# Reading an antibody interface on a HicB-like antitoxin

A lone cysteine sits in a loop between a helix and the strands of our target, a HicB-like antitoxin domain-containing protein. The binder is an antibody Fv. Every structure and binding effect here is predicted by computer, not measured at the bench.

Target: MKKKRQFTVIIEEGEDGYLIGTALELKGCHTQGKTVEELLKNIREAIELYLEVEGVEGEEEPYIKEIVGIQKVAV

Starting Fv: VH: DVQLQESGPGLVKPSQSLSLTCTVTGYLITSLFKWNWIRQFPGNKLEWMGYIDKDGDTHYNPSLKSRISITRDTSKNQFFLQLNSVTTEDTATYYCAIILSFANYWGQGTLVTVSA VL: DIVLTQSPTIMSVSPGEKVTLTCSASSSVHSGFLYWYQQKPGSSPKVWIYSSSLLASGVPARFSGSGSGTSYSLTISSMEAEDAASYFCLQTYSFPWTFGGGTKLELK

Modelled complex:
């Protein structure tokens, strides 16, 4: 039985009409895209590459244990 | 294991065009990366020239205006630099490179001298 | 264009001393798109630090990177002879992508 791995992507506005995607659980895993759809495709590819290049695999203790939510708070 | 190798003429006359090839092995140029050309002048200043992305779309440094063209041949897994109307100020070591956060790969560089 | 300024152009440091190299940006750079490169004569630049603070593979632990916004630094906790090289910062946040002018680090 394979474990399914999920990663949390934070999407923010960048420069020059690009969106920036960051995989929160993987330090330094960023990419860009012109649309959310393109960004999600690009970040999936970047995550897969990251896992092969950095050697982070399987049951290794995650940088972030489990994300249960993301909330904006007004002040 | 991704490798990039620059090739092309090392000597170009003023007013002619500079043409270089980057040959890529270990990864398809139609995949994620942005495929860059970067040059380093005498005195070590580095300049990003532009890239071609996985879809064939290009972005160029405005400093090179309409003199620059970056193209590719996906069947040979190569991308190319053309710089038109060169002067002696275009003498530099030219690199092809990938720069994507944790994934950073550069060729060895090739010196191009522009002189009469 | 975001101008990256590295000063001084040349820095001489004794073995064992702490080194801090700086990279100042003319406007804010997202720290995930700030790089440091090491270059020795005859070689291409090698990524040393990516995402402003993450060490590239094989980089000794005496190196660290920090900063955000317009101010970034590379620190060597104790200078070694092999650390003598030129160091360049790069931003890939905004077009055109721009390099700093570099600092040549010499062993005194």
């Amino acid at each position: 039985m394979k474990k399914k791995r999920q990663f949390t992507v934070i999407i923010e506005e960048g420069e020059d009409g690009y969106l920036i995607g960051t995989a929160l659980e993987l330090k330094g895993c960023h990419t860009q895209g012109k649309t959310v759809e393109e960004l999600l495709k690009n970040i999936r590819e970047a995550i897969e590459l990251y896992l092969e290049v950095e050697g982070v695999e399987g049951e290794e203790e995650p940088y972030i244990k489990e994300i249960v939510g993301i909330q904006k708070v007004a002040v | 294991d991704v490798q990039l190798q620059e090739s092309g003429p090392g000597l170009v006359k003023p007013s002619q065009s500079l043409s270089l090839t980057c040959t890529v092995t270990g990864y398809l140029i139609t995949s994620l990366f942005k495929w860059n050309w970067i040059r380093q002048f005498p005195g070590n200043k580095l300049e990003w020239m532009g890239y071609i992305d996985k879809d064939g779309d290009t972005h160029y440094n405005p400093s090179l205006k309409s003199r620059i063209s970056i193209t590719r041949d996906t069947s040979k897994n190569q991308f190319f630099l053309q710089l038109n109307s060169v002067t002696t100020e275009d003498t530099a070591t030219y690199y092809c490179a990938i720069i994507l956060s944790f994934a950073n790969y550069w060729g060895q560089g090739t010196l191009v001298t522009v002189s009469a | 264009d975001i101008v990256l300024t590295q000063s001084p152009t040349i820095m001489s440091v004794s073995p064992g001393e702490k080194v801090t190299l700086t990279c100042s940006a003319s406007s804010s750079v997202h720290s995930g798109f700030l790089y440091w490169y090491q270059q020795k004569p005859g070689s291409s630049p090698k990524v040393w630090i990516y995402s402003s603070s993450l060490l590239a593979s094989g980089v000794p632990a005496r190196f660290s990177g920090s900063g955000s916004g317009t101010s970034y630094s590379l620190t060597i906790s104790s200078m070694e002879a092999e650390d003598a090289a030129s160091y360049f910062c790069l931003q890939t946040y905004s077009f055109p992508w721009t390099f700093g002018g570099g600092t040549k680090l010499e062993l005194k």

H: and L: mark the heavy and light chains, numbered sequentially; unprefixed residues are the target's. Broadly, the heavy chain faces the helix carrying E45 and L49, while the light chain covers the strands and the loop around D16. Each design is built on and compared with the baseline, the best so far.

## H:K34P, H:H59N, H:A103V

Q: H:K34 hydrogen-bonds to Q32, H:H59 grazes Y18, and H:A103 grazes L49. What happens with proline, asparagine and valine there?

A: The predicted effect is negative. No reliable pose emerges, so contacts cannot explain it, though proline may strain the backbone by CDR-H1.

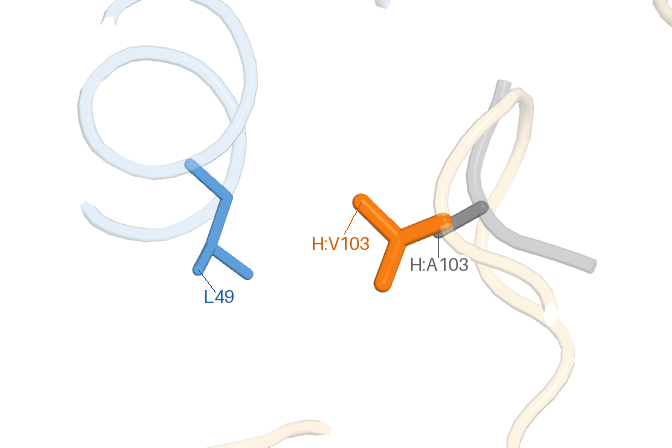
H:A103V beside L49, with old side chains gray, new ones orange and target residues blue. Here and below, any dashes link polar atoms that lie close in one sampled model; the text goes by what most predictions agree on, which may be fewer bonds.

## H:K54L, H:H59E, L:H30N

Q: H:K54 brushes E38 and N42, and H:H59 brushes Y18. L:H30 hydrogen-bonds to E12 and rests on I20. How do leucine, glutamate and asparagine fare?

A: They are predicted to be strongly deleterious, and the placement is uncertain. Losing a lysine and adding a glutamate may suit this acidic surface poorly.

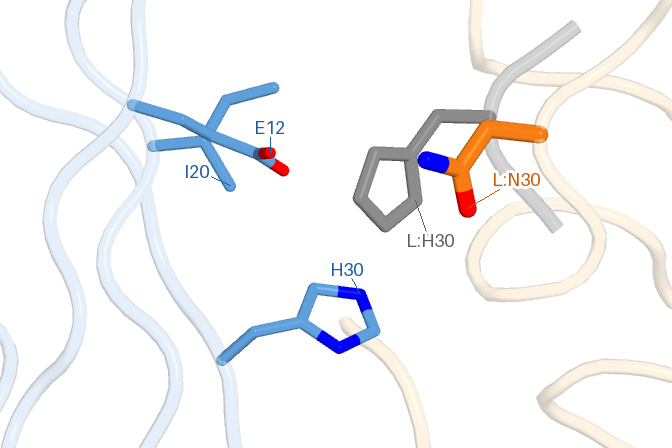
L:H30N with target E12, I20 and H30.

## H:L32R, L:H30N, L:Y50K

Q: H:L32 lies against N42, E45 and A46, L:H30 meets E12 and I20, and framework L:Y50 covers G28. What if all become polar or charged?

A: The design comes out far behind in the prediction, without a dependable pose. Arginine and lysine may be poor substitutes for close-packing leucine and tyrosine.

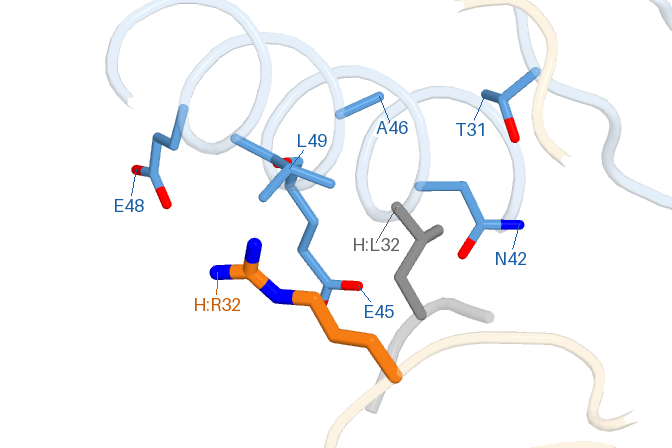
H:L32R overlaid on the baseline pose near N42, E45 and A46.

## H:F102V, L:L54F, L:Y93R

Q: In CDR-H3, H:F102 nestles against C29, L49 and Y50. L:L54 touches K27, and L:Y93 touches E15 and I20. What do valine, phenylalanine and arginine bring?

A: The set is predicted to be neutral, and the baseline stays. The pose shifts: H:V102 meets Y50, V53 and E54, L:F54 adds G28, and L:R93 forms a salt bridge with D16 and hydrogen bonds with Q32. These gains may offset H:L32 leaving N42 and A46, and H:K34 leaving Q32.

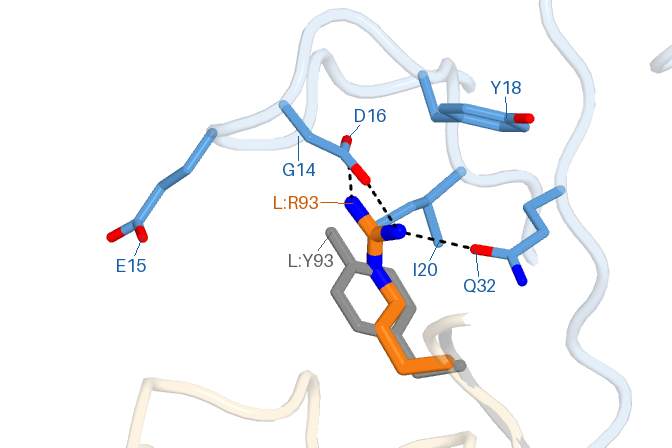
L:Y93R near D16, I20 and Q32, with the old binder overlaid on the new pose.

## H:K34R, L:S51N, L:S94R

Q: H:K34 hydrogen-bonds to Q32 and L:S51 to target H30, while L:S94 sits against E15. Do larger polar side chains help?

A: This is a poorer predicted binder. H:R34 loses Q32, although L:N51 bonds to the G28 backbone and L:R94 reaches E15, Y18 and Q32 and pairs with D16. H:L32 slides from N42 and A46 toward L49. The contacts do not clearly explain the decline.

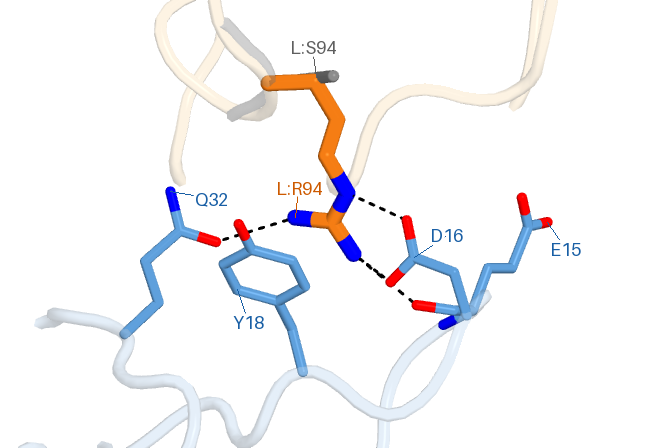
L:S94R among E15, D16, Y18 and Q32, with the old binder overlaid on the new pose.

## H:K54L, L:G32V, L:S94R

Q: H:K54 skims E38 and N42, L:G32 skims target H30, and L:S94 contacts E15. What follows from leucine, valine and arginine?

A: The predicted effect is strongly negative, with no trustworthy pose. One possibility is that branched valine cannot fit where glycine approaches the target.

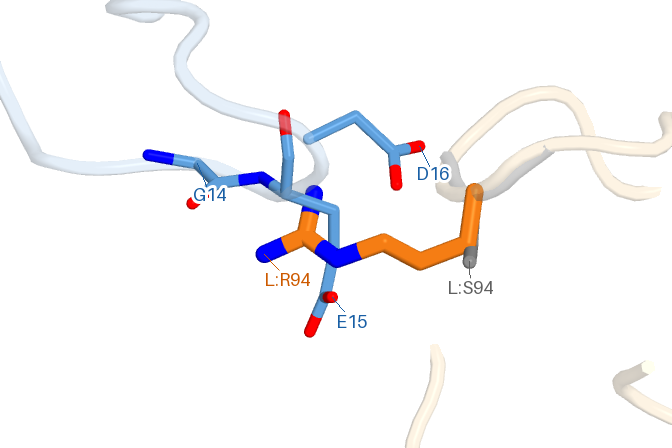
L:S94R overlaid on the baseline pose near G14, E15 and D16.

## H:Y51V, L:S94P, L:F95M

Q: H:Y51 grazes Y18, and L:S94 touches E15. L:F95 leans on D16 and Y18, its backbone hydrogen-bonding to D16. How do valine, proline and methionine compare?

A: They are predicted to be damaging. H:V51 and L:M95 make no lasting target contact, and L:P94 only brushes E15. New L:Y93 contacts with the E15 backbone and Q32 apparently cannot repay the lost hold on D16.

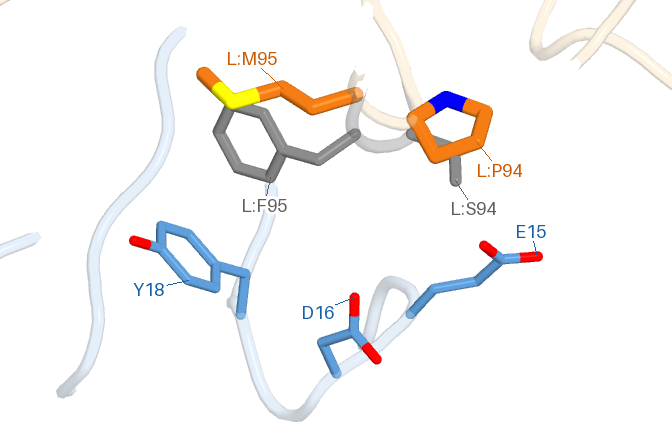
L:F95M and L:S94P beside E15, D16 and Y18.

## H:L32K, H:K34N, L:S51R

Q: H:L32 rests on the helix, H:K34 bonds to Q32, and L:S51 bonds to target H30. What do lysine, asparagine and arginine do here?

A: They give a much poorer predicted binder whose pose is unresolved. Burying charge against A46 or crowding target H30 could be responsible.

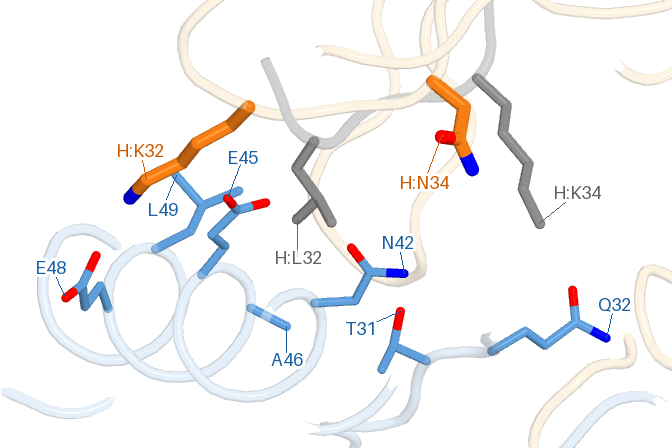
H:L32K and H:K34N near Q32, N42, E45 and A46.

## H:F102L, L:F33R, L:Y93I

Q: H:F102 covers C29, L49 and Y50; L:F33 covers I20, H30 and Q32; L:Y93 covers E15 and I20. What if all these rings are replaced?

A: The change is predicted to be severely damaging, and no convincing pose remains. Flat rings plausibly shield the nonpolar surface around I20 better than arginine and isoleucine do.

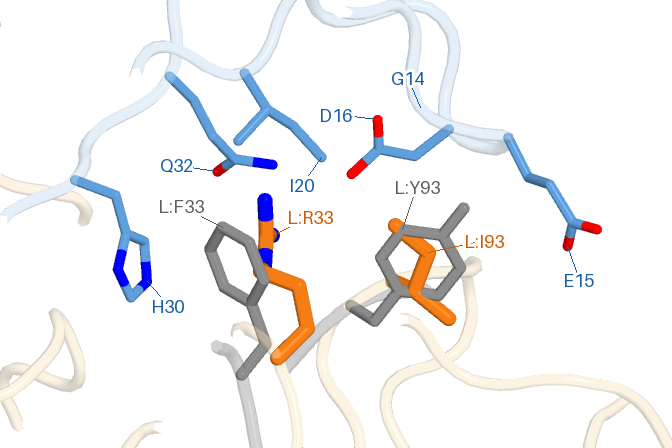
L:F33R and L:Y93I near target E15, I20, H30 and Q32.

## L:F33L, L:S51D, L:Y93T

Q: L:F33 and L:Y93 share I20, and L:S51 hydrogen-bonds to target H30. How do leucine, aspartate and threonine fit these strands?

A: The design comes out behind in the prediction. L:L33 only grazes I20, L:T93 only grazes E15, and L:D51 touches target H30 without the hydrogen bond. The smaller replacements for the rings probably leave the strands poorly covered.

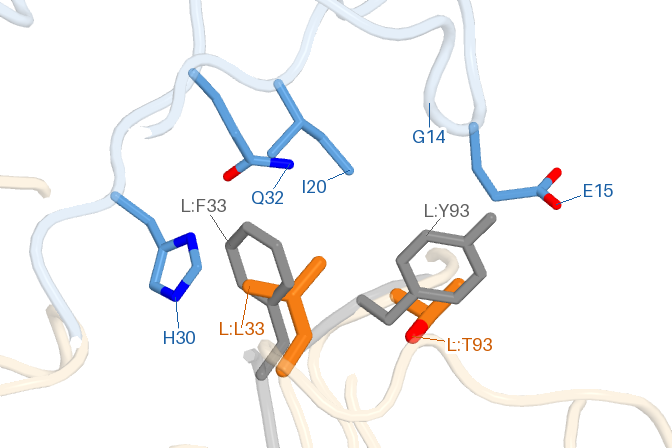
L:F33L and L:Y93T with target E15, I20, H30 and Q32.

## H:L28S, L:S94K, L:F95L

Q: H:L28 has no regular target contact, L:S94 touches E15, and L:F95 meets D16 and Y18. What comes of serine, lysine and leucine?

A: The predicted effect is positive, and this becomes the baseline. H:S28 stays clear, L:K94 lies against E15, and L:L95 keeps D16, backbone bond included, while releasing Y18. H:Y51 now hydrogen-bonds to Y18, H:D53 forms a salt bridge with target K34, and H:L100 meets T31. Leucine may let the heavy chain settle closer, but no replacement is tested alone.

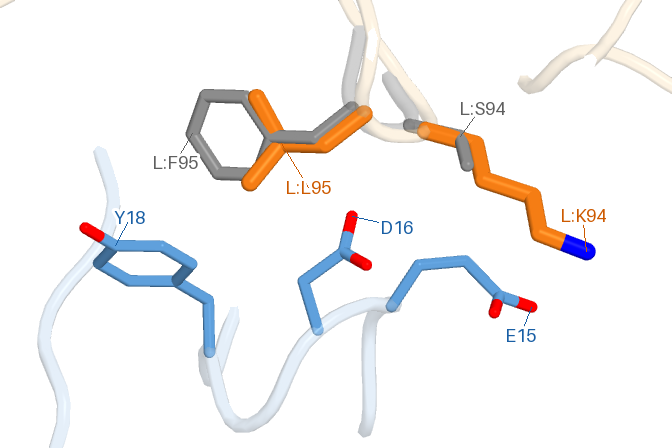
L:F95L and L:S94K beside E15, D16 and Y18.

## H:F102M, H:Y105K, L:L95M

Q: H:F102 sits against C29, L49 and Y50, H:Y105 brushes V53, and L:L95 holds D16. What do more flexible side chains offer?

A: They are predicted to be highly deleterious. H:M102 trades C29 and L49 for V53, while H:K105 and L:M95 lose steady contact. Although L:K94 gains a salt bridge to E15, loosening both CDR3 loops probably costs more.

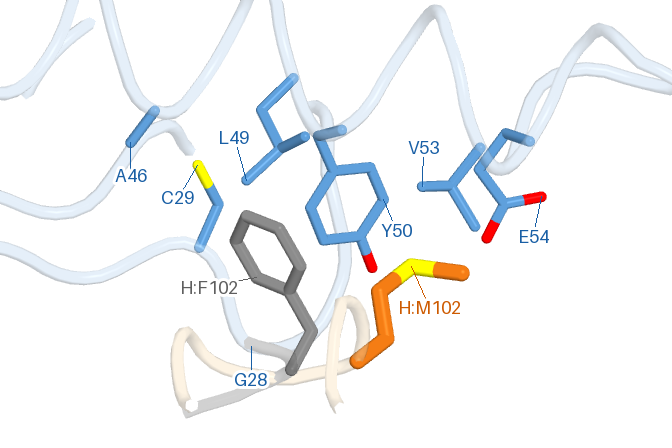
H:F102M among C29, L49, Y50 and V53.

## H:S101G, L:L54K, L:Y93N

Q: H:S101 hydrogen-bonds to the G28 backbone and touches target H30. L:L54 lies on K27, and L:Y93 on E15 and I20. Where do glycine, lysine and asparagine lead?

A: The design falls far behind in the prediction, with no credible pose. Glycine lacks serine's hydroxyl, lysine may repel K27, and asparagine offers I20 little cover; any could contribute.

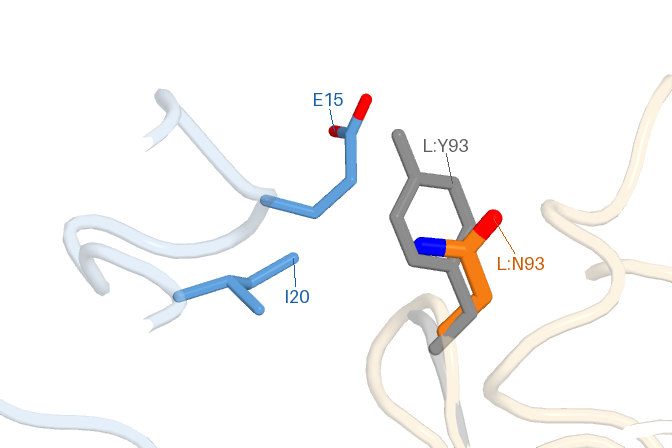
L:Y93N overlaid on the baseline pose beside E15 and I20.

## H:D55Y, H:L100R, H:Y105Q

Q: H:D55 sits near the like-charged E38, H:L100 touches T31, and H:Y105 grazes V53. What is the effect of tyrosine, arginine and glutamine?

A: The predicted effect is negative. H:Y55 meets K41, H:R100 moves to A46, and H:Q105 loses touch. H:L32 leaves N42 and A46, and H:K34 leaves Q32. Placing a charge against A46 may outweigh relieving the repulsion with E38.

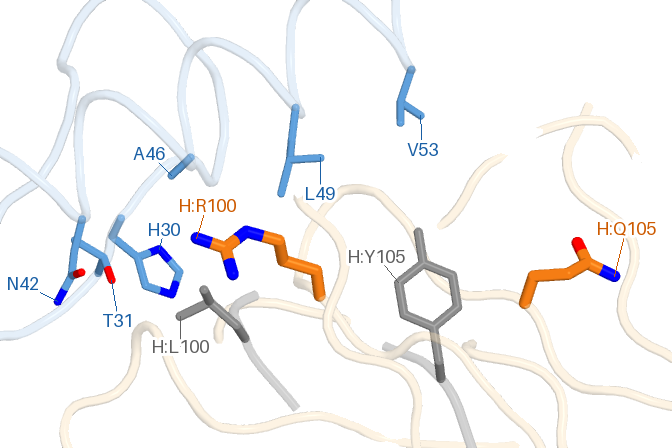
H:L100R and H:Y105Q near T31, A46 and V53.

## H:K34R, L:L54I, L:K94L

Q: H:K34 now touches Y18 as well as bonding to Q32, L:L54 touches K27, and L:K94 touches E15. How do arginine, isoleucine and leucine perform?

A: This is a far poorer predicted binder. L:I54 keeps K27, but H:R34 disengages and L:L94 merely brushes D16 and Y18. The H:Y51 bond to Y18 and the H:D53 bridge to target K34 vanish, suggesting a disturbed fit around Y18.

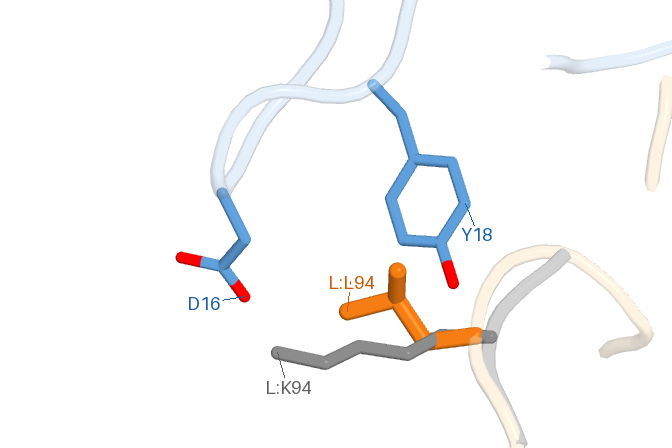
L:K94L near D16 and Y18, with the old binder overlaid on the new pose.

## H:L32R, L:Y93R, L:L95Y

Q: H:L32 lies on N42, E45 and A46, with a backbone bond to E45. L:Y93 covers E15 and I20, and L:L95 holds D16. What do arginines and a tyrosine change?

A: They are predicted to be deleterious. In a shifted pose, H:R32 forms salt bridges with E48 and E52 and L:R93 with D16, but L:Y95 only skims Y18. H:K34, H:Y51 and H:D53 lose their polar links. The exposed charge pairs apparently cannot replace the earlier fit.

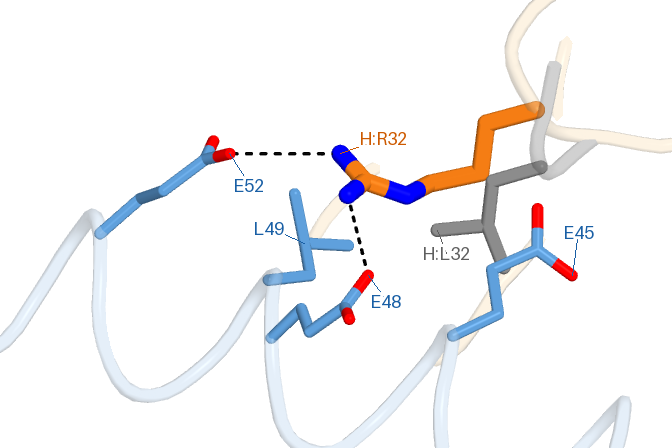
H:L32R near E45, E48, L49 and E52, with the old binder overlaid on the new pose.

## H:K34V, H:K54N, H:H59N

Q: H:K34 meets Y18 and Q32, H:K54 now rests on E38 and N42, and H:H59 grazes Y18. What happens with valine and asparagines?

A: The set is predicted to be advantageous and becomes the baseline. H:V34 makes no steady contact, so the Q32 bond is dispensable here. H:N54 hydrogen-bonds to N42, and H:N59 still grazes Y18. H:L32 moves from N42 and A46 to L49, joined by H:Y27 as H:F33 leaves, and the H:T30 backbone bonds to K41. Shorter side chains may let CDR-H1 reseat, though the credit cannot be divided.

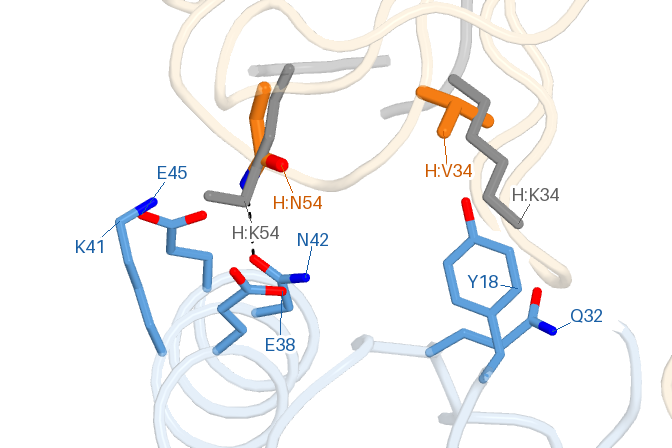
H:K54N and H:K34V near Y18, Q32, E38 and N42.

## H:S31I, H:N54Y, H:F102W

Q: H:S31 brushes E45, H:N54 bonds to N42, and H:F102 fits against C29, L49 and Y50. What does added bulk do?

A: The predicted effect is sharply negative, leaving the pose undetermined. Tryptophan may overfill the space beside C29, and tyrosine may be too long to bond to N42.

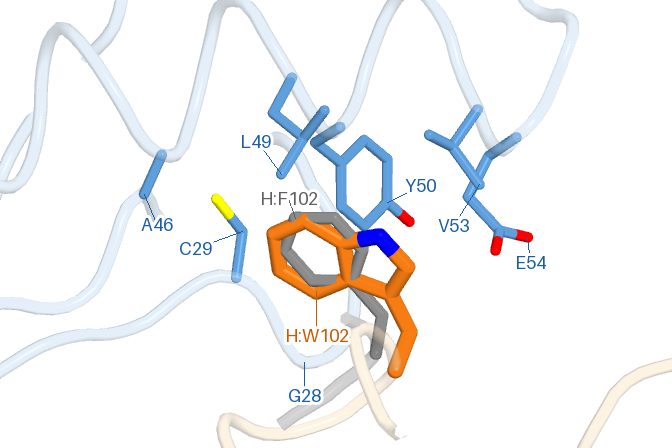
H:F102W among C29, L49 and Y50.

## What this target asks of a binder

The best design carries H:L28S, H:K34V, H:K54N, H:H59N, L:S94K and L:F95L. It is a far better predicted binder than the start, with moderate confidence in its interface.

Final Fv: VH: DVQLQESGPGLVKPSQSLSLTCTVTGYSITSLFVWNWIRQFPGNKLEWMGYIDNDGDTNYNPSLKSRISITRDTSKNQFFLQLNSVTTEDTATYYCAIILSFANYWGQGTLVTVSA VL: DIVLTQSPTIMSVSPGEKVTLTCSASSSVHSGFLYWYQQKPGSSPKVWIYSSSLLASGVPARFSGSGSGTSYSLTISSMEAEDAASYFCLQTYKLPWTFGGGTKLELK

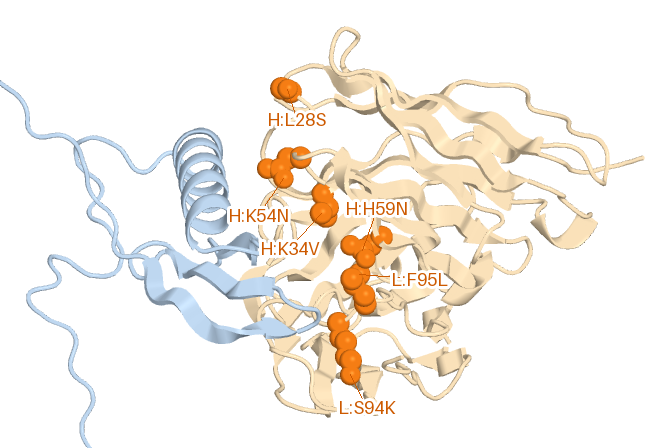
The final complex, with the target pale blue, the binder pale orange and changed side chains as orange spheres.

The predictions favor nonpolar cover on the helix and neighboring loop: H:L32 and H:Y27 on L49, and H:F102 against C29, L49 and Y50, although valine at H:102 is tolerated in one shifted pose. On the strands, they favor aromatic L:F33 over I20, H30 and Q32. At the acidic loop, they favor L:Y93 and L:K94 beside E15, and leucine at L:95, whose backbone holds D16.

Polar side chains complete the modelled fit: H:N54 to N42, H:S101 to the G28 backbone, H:Y51 to Y18, and L:H30 to E12.

Since replacements come in groups, the warnings are inferences. The predictions disfavor positive charge at H:32, arginine at H:34 or L:94, methionine at L:95, and leucine or tyrosine at H:54. Above all, they argue against sacrificing close packing for extra salt bridges, however acidic the target looks.